Engineer: The target is a threonyl-tRNA synthetase editing domain-containing protein.

Target sequence: MKMLMFDTEHFWFDTFDKGLENVDDIQKEEEIENTAVAFIHVEKEDEEKERKVAKSAVANLKWYLNKVNKEKIVLHSFAHLSSSKSSPEFAADIISAVGEKLENKGITVHTTPFGYFSEFSIHVRGESLAKVFKEI

Starting binder sequence: HSLGSKREFKEAMRRLYLEYAERARRNGEDEEQIESLARAFRAMIENSDDLAELFRIAQILLASGDLDEEARERFERFVRRKKEELS

Computed backbone of the complex, before any changes:
Amino acid sequence: MKMLMFDTEHFWFDTFDKGLENVDDIQKEEEIENTAVAFIHVEKEDEEKERKVAKSAVANLKWYLNKVNKEKIVLHSFAHLSSSKSSPEFAADIISAVGEKLENKGITVHTTPFGYFSEFSIHVRGESLAKVFKEI
Amino acid sequence: HSLGSKREFKEAMRRLYLEYAERARRNGEDEEQIESLARAFRAMIENSDDLAELFRIAQILLASGDLDEEARERFERFVRRKKEELS
């Protein structure tokens, strides 16, 4: 799993077009202020180590939230951080599971619709920790 | 879509992240973090074969915030021209 994490003043997204044929028709446009944003690429090898990867993802996301002093995060599936891809179903499931574990710790979680080509706008803060890449 | 347009876009994006990395080094940012981000940007460029995806990735680069004004404006003009060519 690869994660590109941002500390943002502003994140906006809008569902643009279905990336996958078998997803529900969702039209969603949201604007989230003062939030962390995680671009998450679920890799094929993650399918064989789900518990380990999910635990490590939660640990890294909590670490980042503490570093940037945020209690809110957007989770966005973004399969462009590696040449390896999991099945779409596995990616949706593990991102949902990570989101649930974060919510159980009092974190506000927004998850962008899975299987869509979403348009987005992002205002990343200027600090050096405002952009962090983790490889799990 | 045109192979030349995708290749030209990827080259412009590579130039932009190298300019970002050079500025980050001048500002004394952590070298390990700079190299980690460079791997992320390279991966995004290499794993995109669709111009629409490249436009979305370009928004990530522009949002990086630490670009000098001239580099940002040059890249924004480039992105705008490419969007017009496809309309």

Analyst: All structures and effects on binding here come from computation, with none measured in an experiment.

Engineer: What does p.Arg56Ile/p.Asp66Gln do to the binder? Arg56, in helix 3, rests on target Phe120, and loop residue Asp66 forms a salt bridge with target Lys131.

Analyst: Binding is predicted to stay about the same, so the start remains the running best. Ile56 still meets Phe120, while Gln66 trades the salt bridge for a hydrogen bond to the backbone of target Gly126. Neither original charge seems essential.

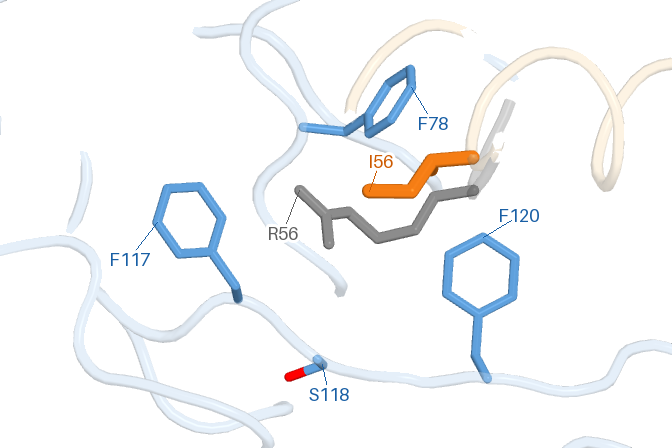
The p.Arg56Ile site near target Phe117 and Phe120, with the old side chain gray, the new one orange and target residues blue. The close-ups each come from a single predicted structure, whose polar contacts are dashed; the description keeps to bonds found in a majority of the models.

Engineer: And p.Arg39Lys/p.Arg56Lys? Arg39, in helix 2, pairs with target Glu135, and Arg56 lies against target Phe120.

Analyst: No real change is expected. Lys39 keeps the salt bridge and touches target Phe133; Lys56 keeps Phe120 and hydrogen-bonds to the backbone of target Ser118. Lysine offers a similar charge and flexible stem, which probably explains the tolerance.

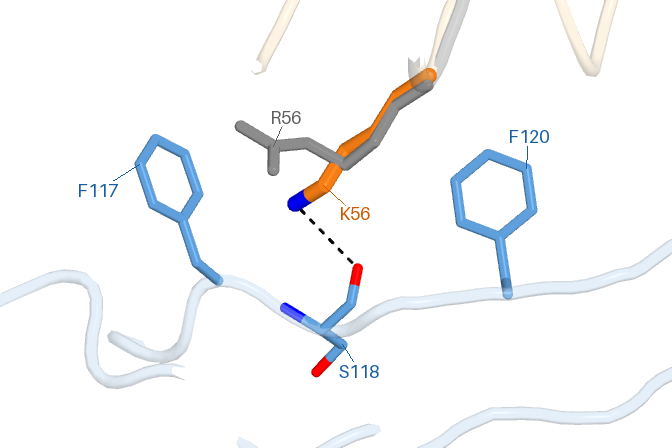
The p.Arg56Lys site with target Phe117, Ser118 and Phe120.

Engineer: How about p.Ser36Asp/p.Ala43Met in helix 2? Ser36 hydrogen-bonds to the backbone of target Phe133, and Ala43 touches target Leu81.

Analyst: That is expected to hurt. Met43 still reaches Leu81, but Asp36 loses the hydrogen bond. Aspartate cannot donate one as serine's hydroxyl can, a plausible cause, though methionine's bulk may contribute.

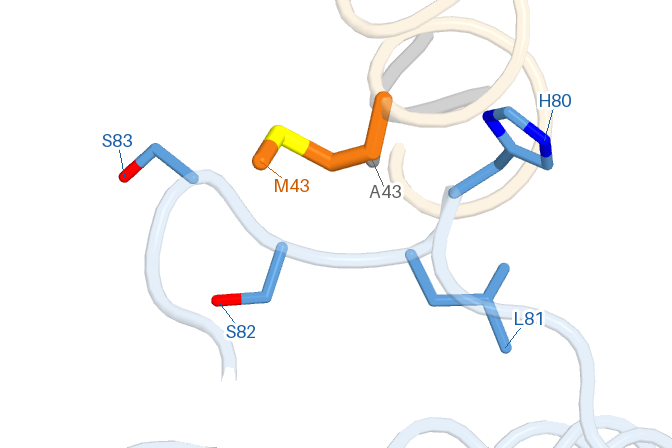
The p.Ala43Met site with target His80, Leu81 and Ser82.

Engineer: What about p.Arg39Lys/p.Ala43Arg, at the residues meeting target Glu135 and Leu81, respectively?

Analyst: The pair is predicted to diminish binding. Both new residues form salt bridges with Glu135, and Arg43 retains Leu81, but it also approaches the like charge of target Lys2. Since Lys39 was tolerated earlier, repulsion or crowding from Arg43 is the likelier cause.

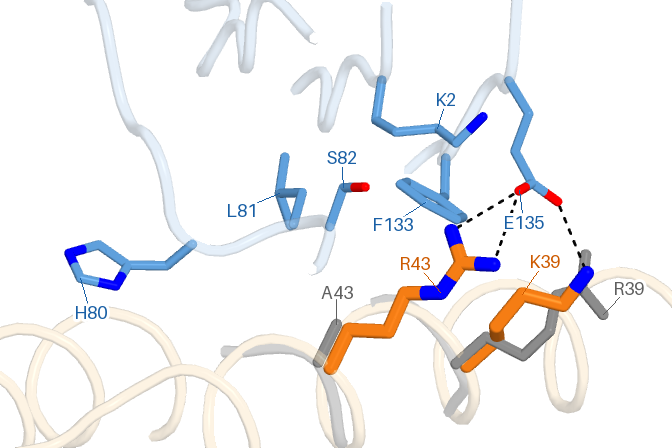
The p.Arg39Lys/p.Ala43Arg sites with target Lys2, Leu81, Phe133 and Glu135.

Engineer: In helix 3, Ile60 nestles among target Phe6, Phe39, Phe78 and Phe120, while Ala63 touches target Ile122. What happens with p.Ile60Phe/p.Ala63Arg?

Analyst: This mutant is expected to hurt binding. Phe60 keeps Phe6 and Phe120 and reaches Ile122, but loses Phe39 and Phe78. Arg63 hydrogen-bonds to target Ser121, and binder Tyr20 leaves target Lys131. A branched side chain may fit this aromatic cluster better than a rigid ring, though neither replacement is isolated.

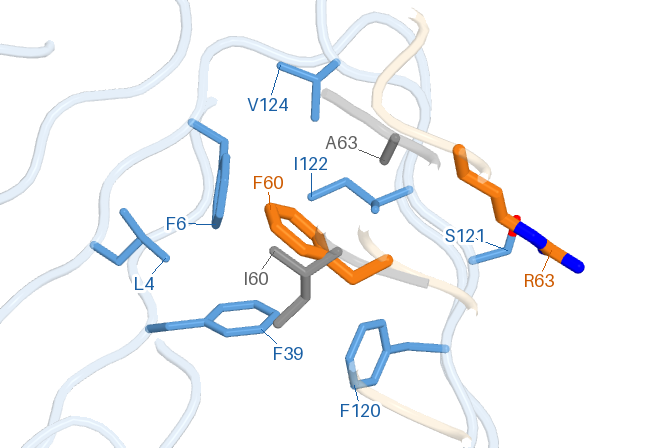
The p.Ile60Phe/p.Ala63Arg sites with target Phe6, Phe39, Phe120, Ser121 and Ile122.

Engineer: And p.Ala52Arg/p.Arg56Gln, also in helix 3? Ala52 has no steady partner, and Arg56 leans on target Phe120.

Analyst: These are predicted to boost binding, and both enter the running best. Arg52 forms a salt bridge with target Asp17 and lies against target Phe117. Gln56 touches Phe117 and Phe120 and hydrogen-bonds to the backbone of target Ser118. The binder's Glu29 and Ala63 lose their contacts, but covering a new aromatic and acidic patch probably outweighs that. The credit belongs to the pair.

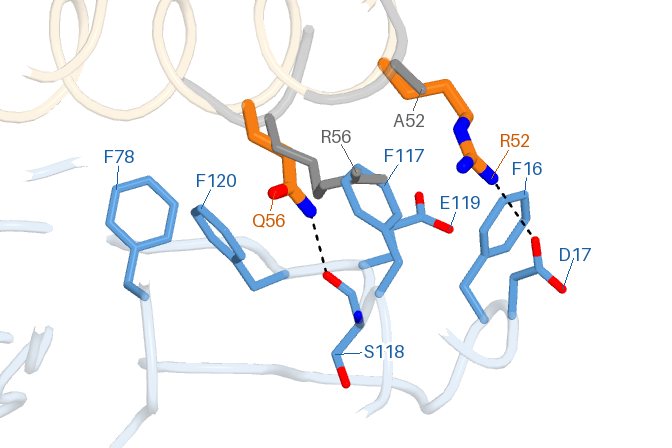
The p.Ala52Arg/p.Arg56Gln sites with target Asp17, Phe117, Ser118 and Phe120.

Engineer: On that background, what does p.Tyr20Glu/p.Glu53Leu do? Tyr20, in helix 1, touches target Lys131; Glu53, in helix 3, contacts target His80 and Phe117.

Analyst: Predicted binding hardly moves, and neither replacement is kept. Glu20 makes a salt bridge with Lys131, while Leu53 keeps His80 and exchanges Phe117 for target Phe78. These look like roughly even trades.

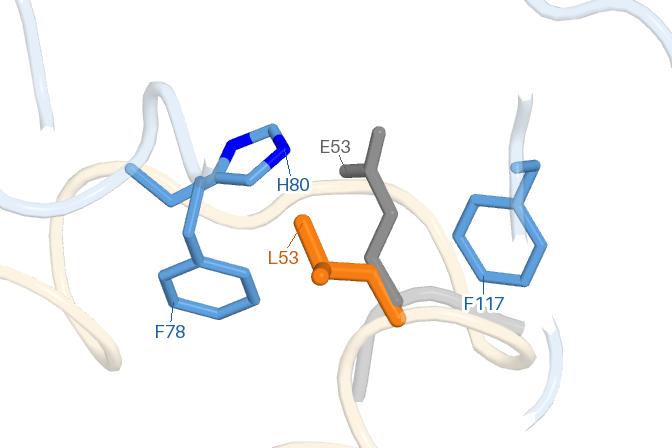
The p.Glu53Leu site with target Phe78, His80 and Phe117.

Engineer: What of p.Leu37Phe/p.Ala40Leu in helix 2? Leu37 sits against target Lys131, and Ala40 against target Phe133.

Analyst: A large loss of binding is predicted. Phe37 spreads over target Lys131, Val132 and Phe133, and Leu40 reaches target Leu4, Leu81 and Phe133. Yet binder Ser36 loses its hydrogen bond, Ala43 loses Leu81, and Met44 loses Leu4. The combined bulk probably pushes the helix out of a snug fit.

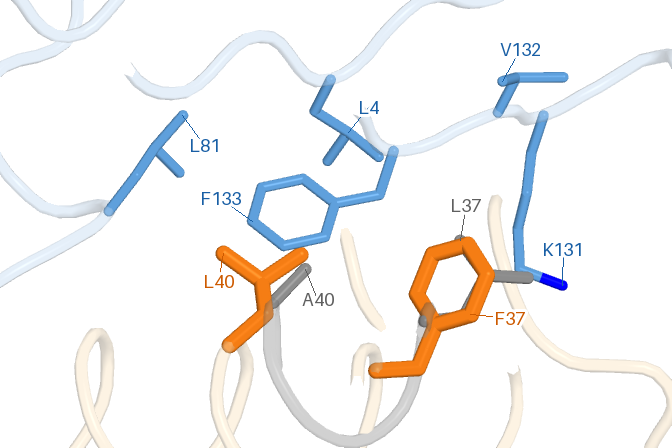
The p.Leu37Phe/p.Ala40Leu sites with target Leu4, Leu81, Lys131, Val132 and Phe133.

Engineer: And p.Glu29Met/p.Arg39Glu? Loop residue Glu29 only grazes target Ser128, and Arg39 pairs with target Glu135.

Analyst: Expect this one to hurt. Met29 stays marginal, while Glu39 touches target Phe133 but has no salt bridge. Putting an acid near Glu135 is the likely problem, consistent with lysine being tolerated at that position.

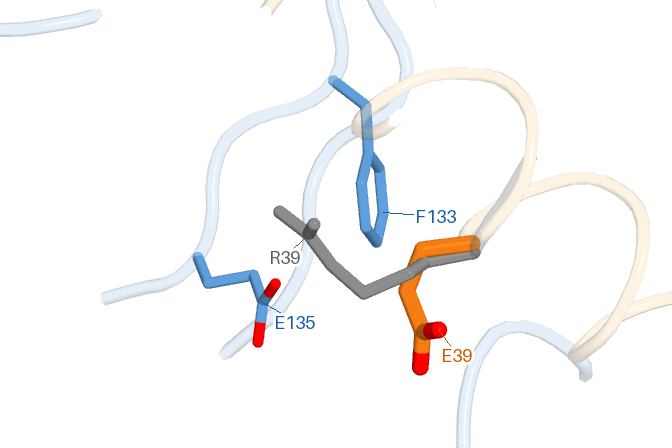
The p.Arg39Glu site with target Phe133 and Glu135.

Engineer: How does p.Ser64Ala/p.Gly65Leu fare? Ser64, ending helix 3, now only brushes target Phe6 and Lys131, and loop residue Gly65 has no lasting contact.

Analyst: It is expected to help, and both replacements join the running best. Ala64 settles against Phe6, and its backbone hydrogen-bonds to Lys131; binder Gln33 also bonds to that lysine's backbone. A methyl group plausibly suits the aromatic ring better than a hydroxyl. Leu65 has no steady target contact, so any contribution may be indirect, perhaps by stiffening the loop.

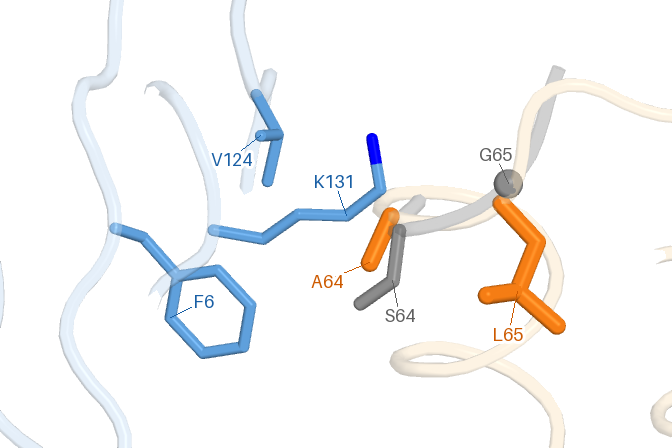
The p.Ser64Ala/p.Gly65Leu sites with target Phe6, Val124 and Lys131.

Engineer: From there, what about p.Glu53Asp/p.Gln59Lys in helix 3? Glu53 touches target His80 and Phe117; Gln59 rests on target Phe120 and hydrogen-bonds to its backbone.

Analyst: The predicted effect is negligible. Asp53 loses Phe117 but hydrogen-bonds to His80, and Lys59 keeps the bond to Phe120 with less packing. Those polar contacts may be enough to compensate.

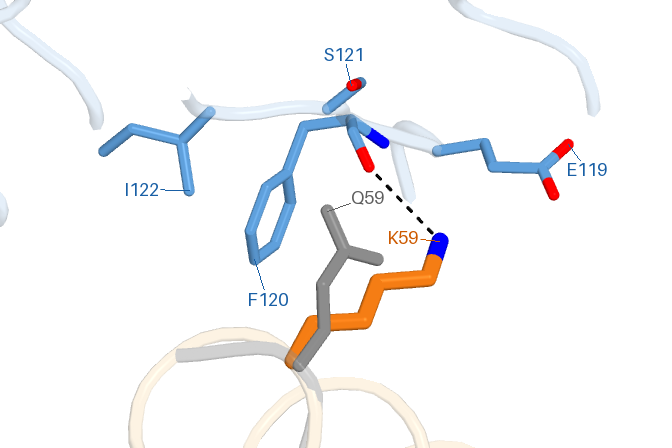
The p.Gln59Lys site with target Glu119, Phe120 and Ser121.

Engineer: And p.Gln33Asn/p.Asp50Ser? Gln33, in helix 2, bonds to the backbone of target Lys131, while loop residue Asp50 has no steady partner.

Analyst: Binding is expected to hold level. Asn33 hydrogen-bonds to the backbones of target Ser128 and Lys131, so the shorter amide can apparently do the same job. Ser50 makes no stable contact either.

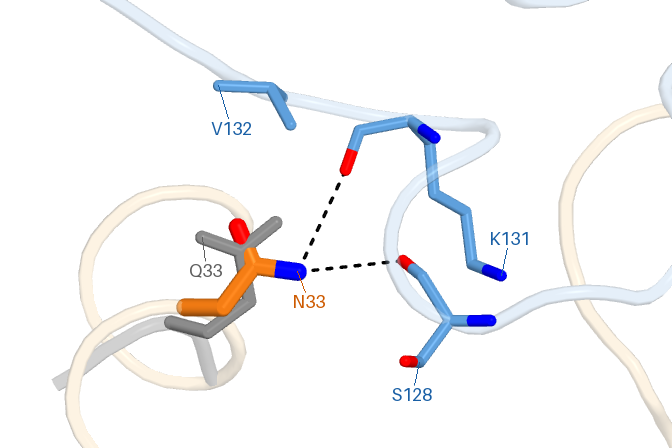
The p.Gln33Asn site with target Ser128, Lys131 and Val132.

Engineer: Suppose p.Gln33Asn/p.Glu53Asp shortens both the residue bonded to target Lys131 and the one touching target His80 and Phe117?

Analyst: Little difference is predicted. Both new side chains merely skim the target, and binder Asn47 picks up target Ser82. The original side-chain contacts may therefore be worth fairly little.

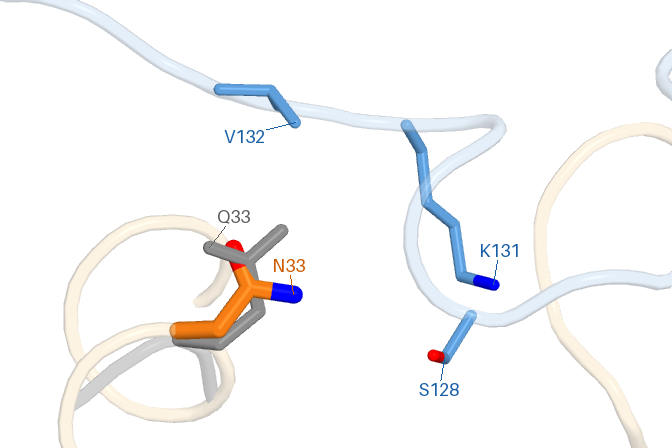
The p.Gln33Asn site beside target Ser128, Lys131 and Val132.

Engineer: What about p.Glu53Asp/p.Leu67Arg? Glu53 meets target His80 and Phe117, and loop residue Leu67 has no regular contact with the target.

Analyst: This is predicted to diminish binding. Asp53 retains only His80, Arg67 grazes target Gly126, and binder Gln59 loses its packing against target Phe120. Asp53 was tolerated in other mutants, so suspicion falls on Arg67.

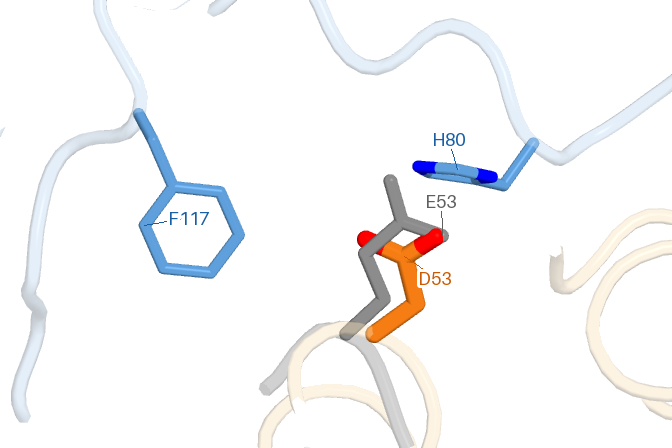
The p.Glu53Asp site with target His80 and Phe117.

Engineer: And p.Gln59Lys/p.Leu67Arg, changing the residue on target Phe120 along with that same loop leucine?

Analyst: The combination is expected to hurt. Lys59 keeps Phe120 and adds a salt bridge with target Glu119, and Arg67 hydrogen-bonds to the backbone of target Gly126. However, binder Glu53 loses target Phe117, and Ala64 loses target Phe6. The new polar contacts may come at the cost of how helix 3 sits.

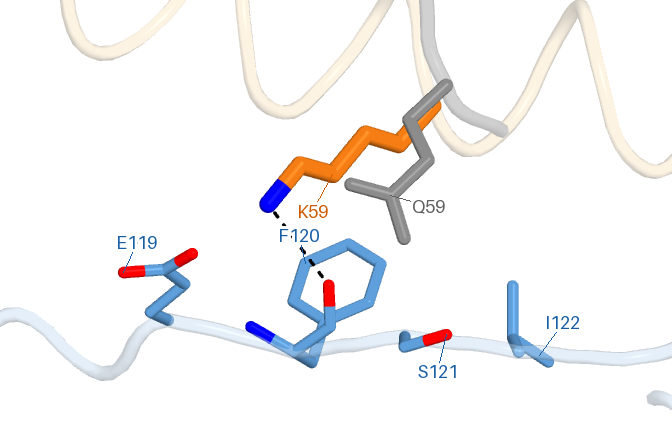
The p.Gln59Lys site beside target Glu119, Phe120 and Ser121.

Engineer: How about p.Gln33Asn/p.Leu67Arg? Gln33 bonds to target Lys131, and Leu67 lacks a partner across the interface.

Analyst: Again the prediction is diminished binding. Asn33 keeps its bond and Arg67 bonds to target Gly126, but binder Ser36 loses its hydrogen bond to target Phe133, and Gln59 its packing on target Phe120. Each partner of Arg67 is tolerated elsewhere, which implicates the arginine. Leu67 may support the binder's own fold, though the contacts cannot show that.

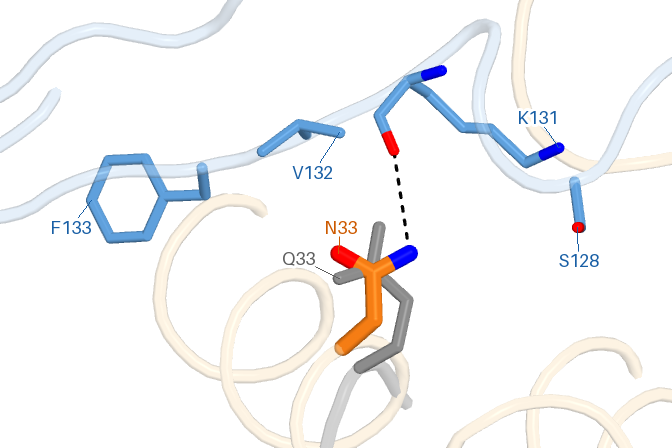
The p.Gln33Asn site with target Ser128, Lys131, Val132 and Phe133.

Engineer: What does p.Asp50Ser/p.Glu53Asp do? Asp50 has no firm contact, and Glu53 touches target His80 and Phe117.

Analyst: It is expected neither to help nor to hurt. Ser50 stays unengaged, Asp53 keeps His80, and both Asp53 and binder Gln56 lack contact with Phe117. These positions seem forgiving.

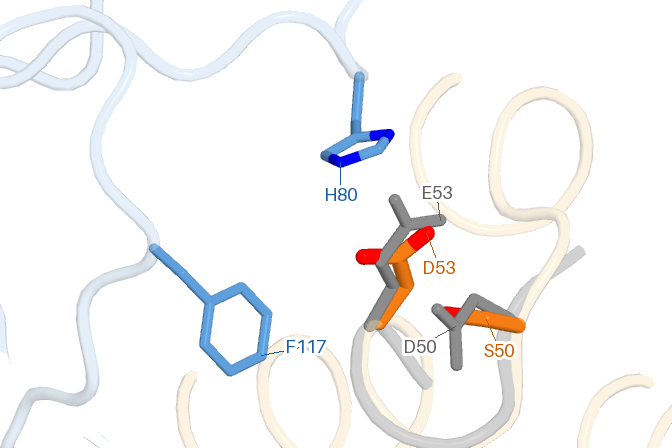
The p.Asp50Ser/p.Glu53Asp sites with target His80 and Phe117.

Engineer: And p.Gln33Glu/p.Gln56Leu? Gln33 bonds to the backbone of target Lys131; Gln56 touches target Phe117 and Phe120 and bonds to the backbone of target Ser118.

Analyst: Together they are predicted to diminish binding. Glu33 only brushes target Ser128 and Leu129, and Leu56 keeps just Phe120. Neither side chain can donate a hydrogen bond as glutamine does, which may explain the loss. Isoleucine was tolerated at 56 in the starting design, so a nonpolar residue there is not necessarily to blame.

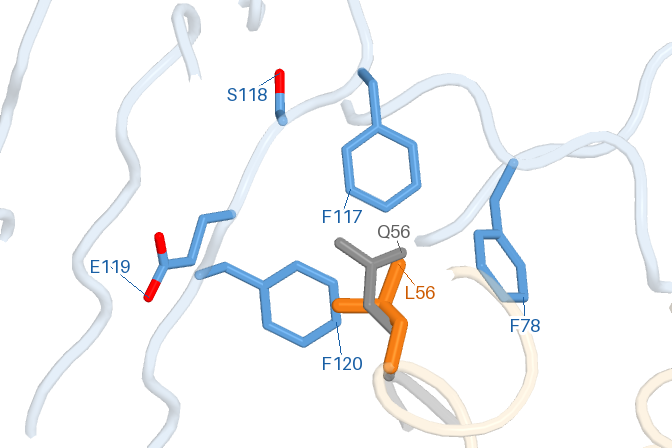
The p.Gln56Leu site with target Phe117, Ser118 and Phe120.

Engineer: What about p.Gln33Glu/p.Ser36Asp? The original residues hydrogen-bond to the backbones of target Lys131 and Phe133.

Analyst: That is expected to hurt. Glu33 has no steady contact, and Asp36 scarcely reaches Phe133. Carboxylates are poor partners for backbone carbonyls, so this strand probably prefers donors, although neither replacement appears alone.

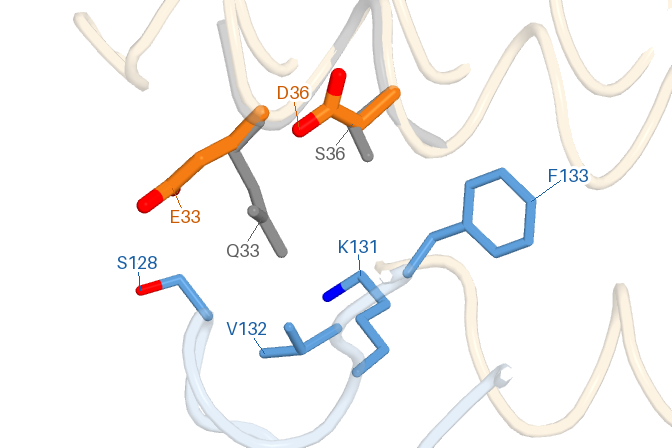
The p.Gln33Glu/p.Ser36Asp sites with target Ser128, Lys131, Val132 and Phe133.

Engineer: Which design comes out best overall?

Analyst: The one carrying p.Ala52Arg/p.Arg56Gln/p.Ser64Ala/p.Gly65Leu. It is predicted to bind far better than the start, with a confidently modelled interface.

Final binder sequence: HSLGSKREFKEAMRRLYLEYAERARRNGEDEEQIESLARAFRAMIENSDDLRELFQIAQILLAALDLDEEARERFERFVRRKKEELS

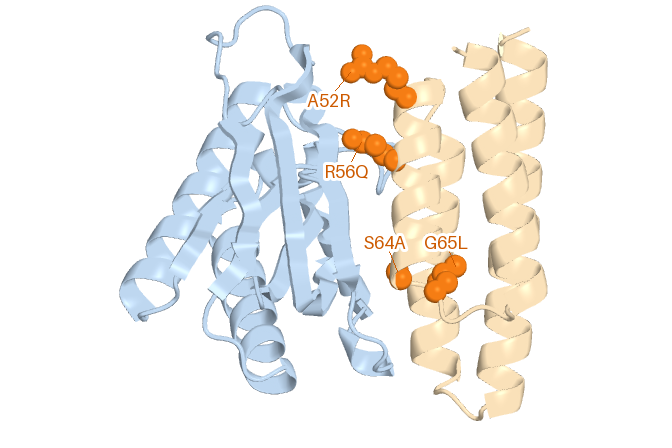
The final complex, with the target pale blue, the binder pale orange and side chains differing from the start as orange spheres.

Engineer: So what does this target want from a binder?

Analyst: The predictions favor a close-fitting hydrophobic center with polar contacts around it. Binder Met44 lies against target Leu4, Phe78 and Leu81, and the branched Ile60 against target Phe39, Phe78 and Phe120. Small residues appear to suit binder positions 40, 43 and 64, facing target Phe133, Leu81 and Phe6, while the backbones of binder Met44 and Asn47 hydrogen-bond to target His80.

Around that center, they favor positive side chains at binder 39 and 52, for target Glu135 and Asp17, and hydrogen-bond donors at binder 33, 36, 56 and 59, along the target's strand backbones. Arg52 with Gln56, and Ala64 with Leu65, are supported as pairs. Binder positions 50 and 53 leave room for variation.

They disfavor combined bulk at binder 37 and 40 most strongly. Mutants with acids at 33, 36 or 39, large residues at 43, Phe60 with Arg63, or arginine in place of Leu67 are also predicted to lose binding. An added contact seems useful only when the existing fit survives.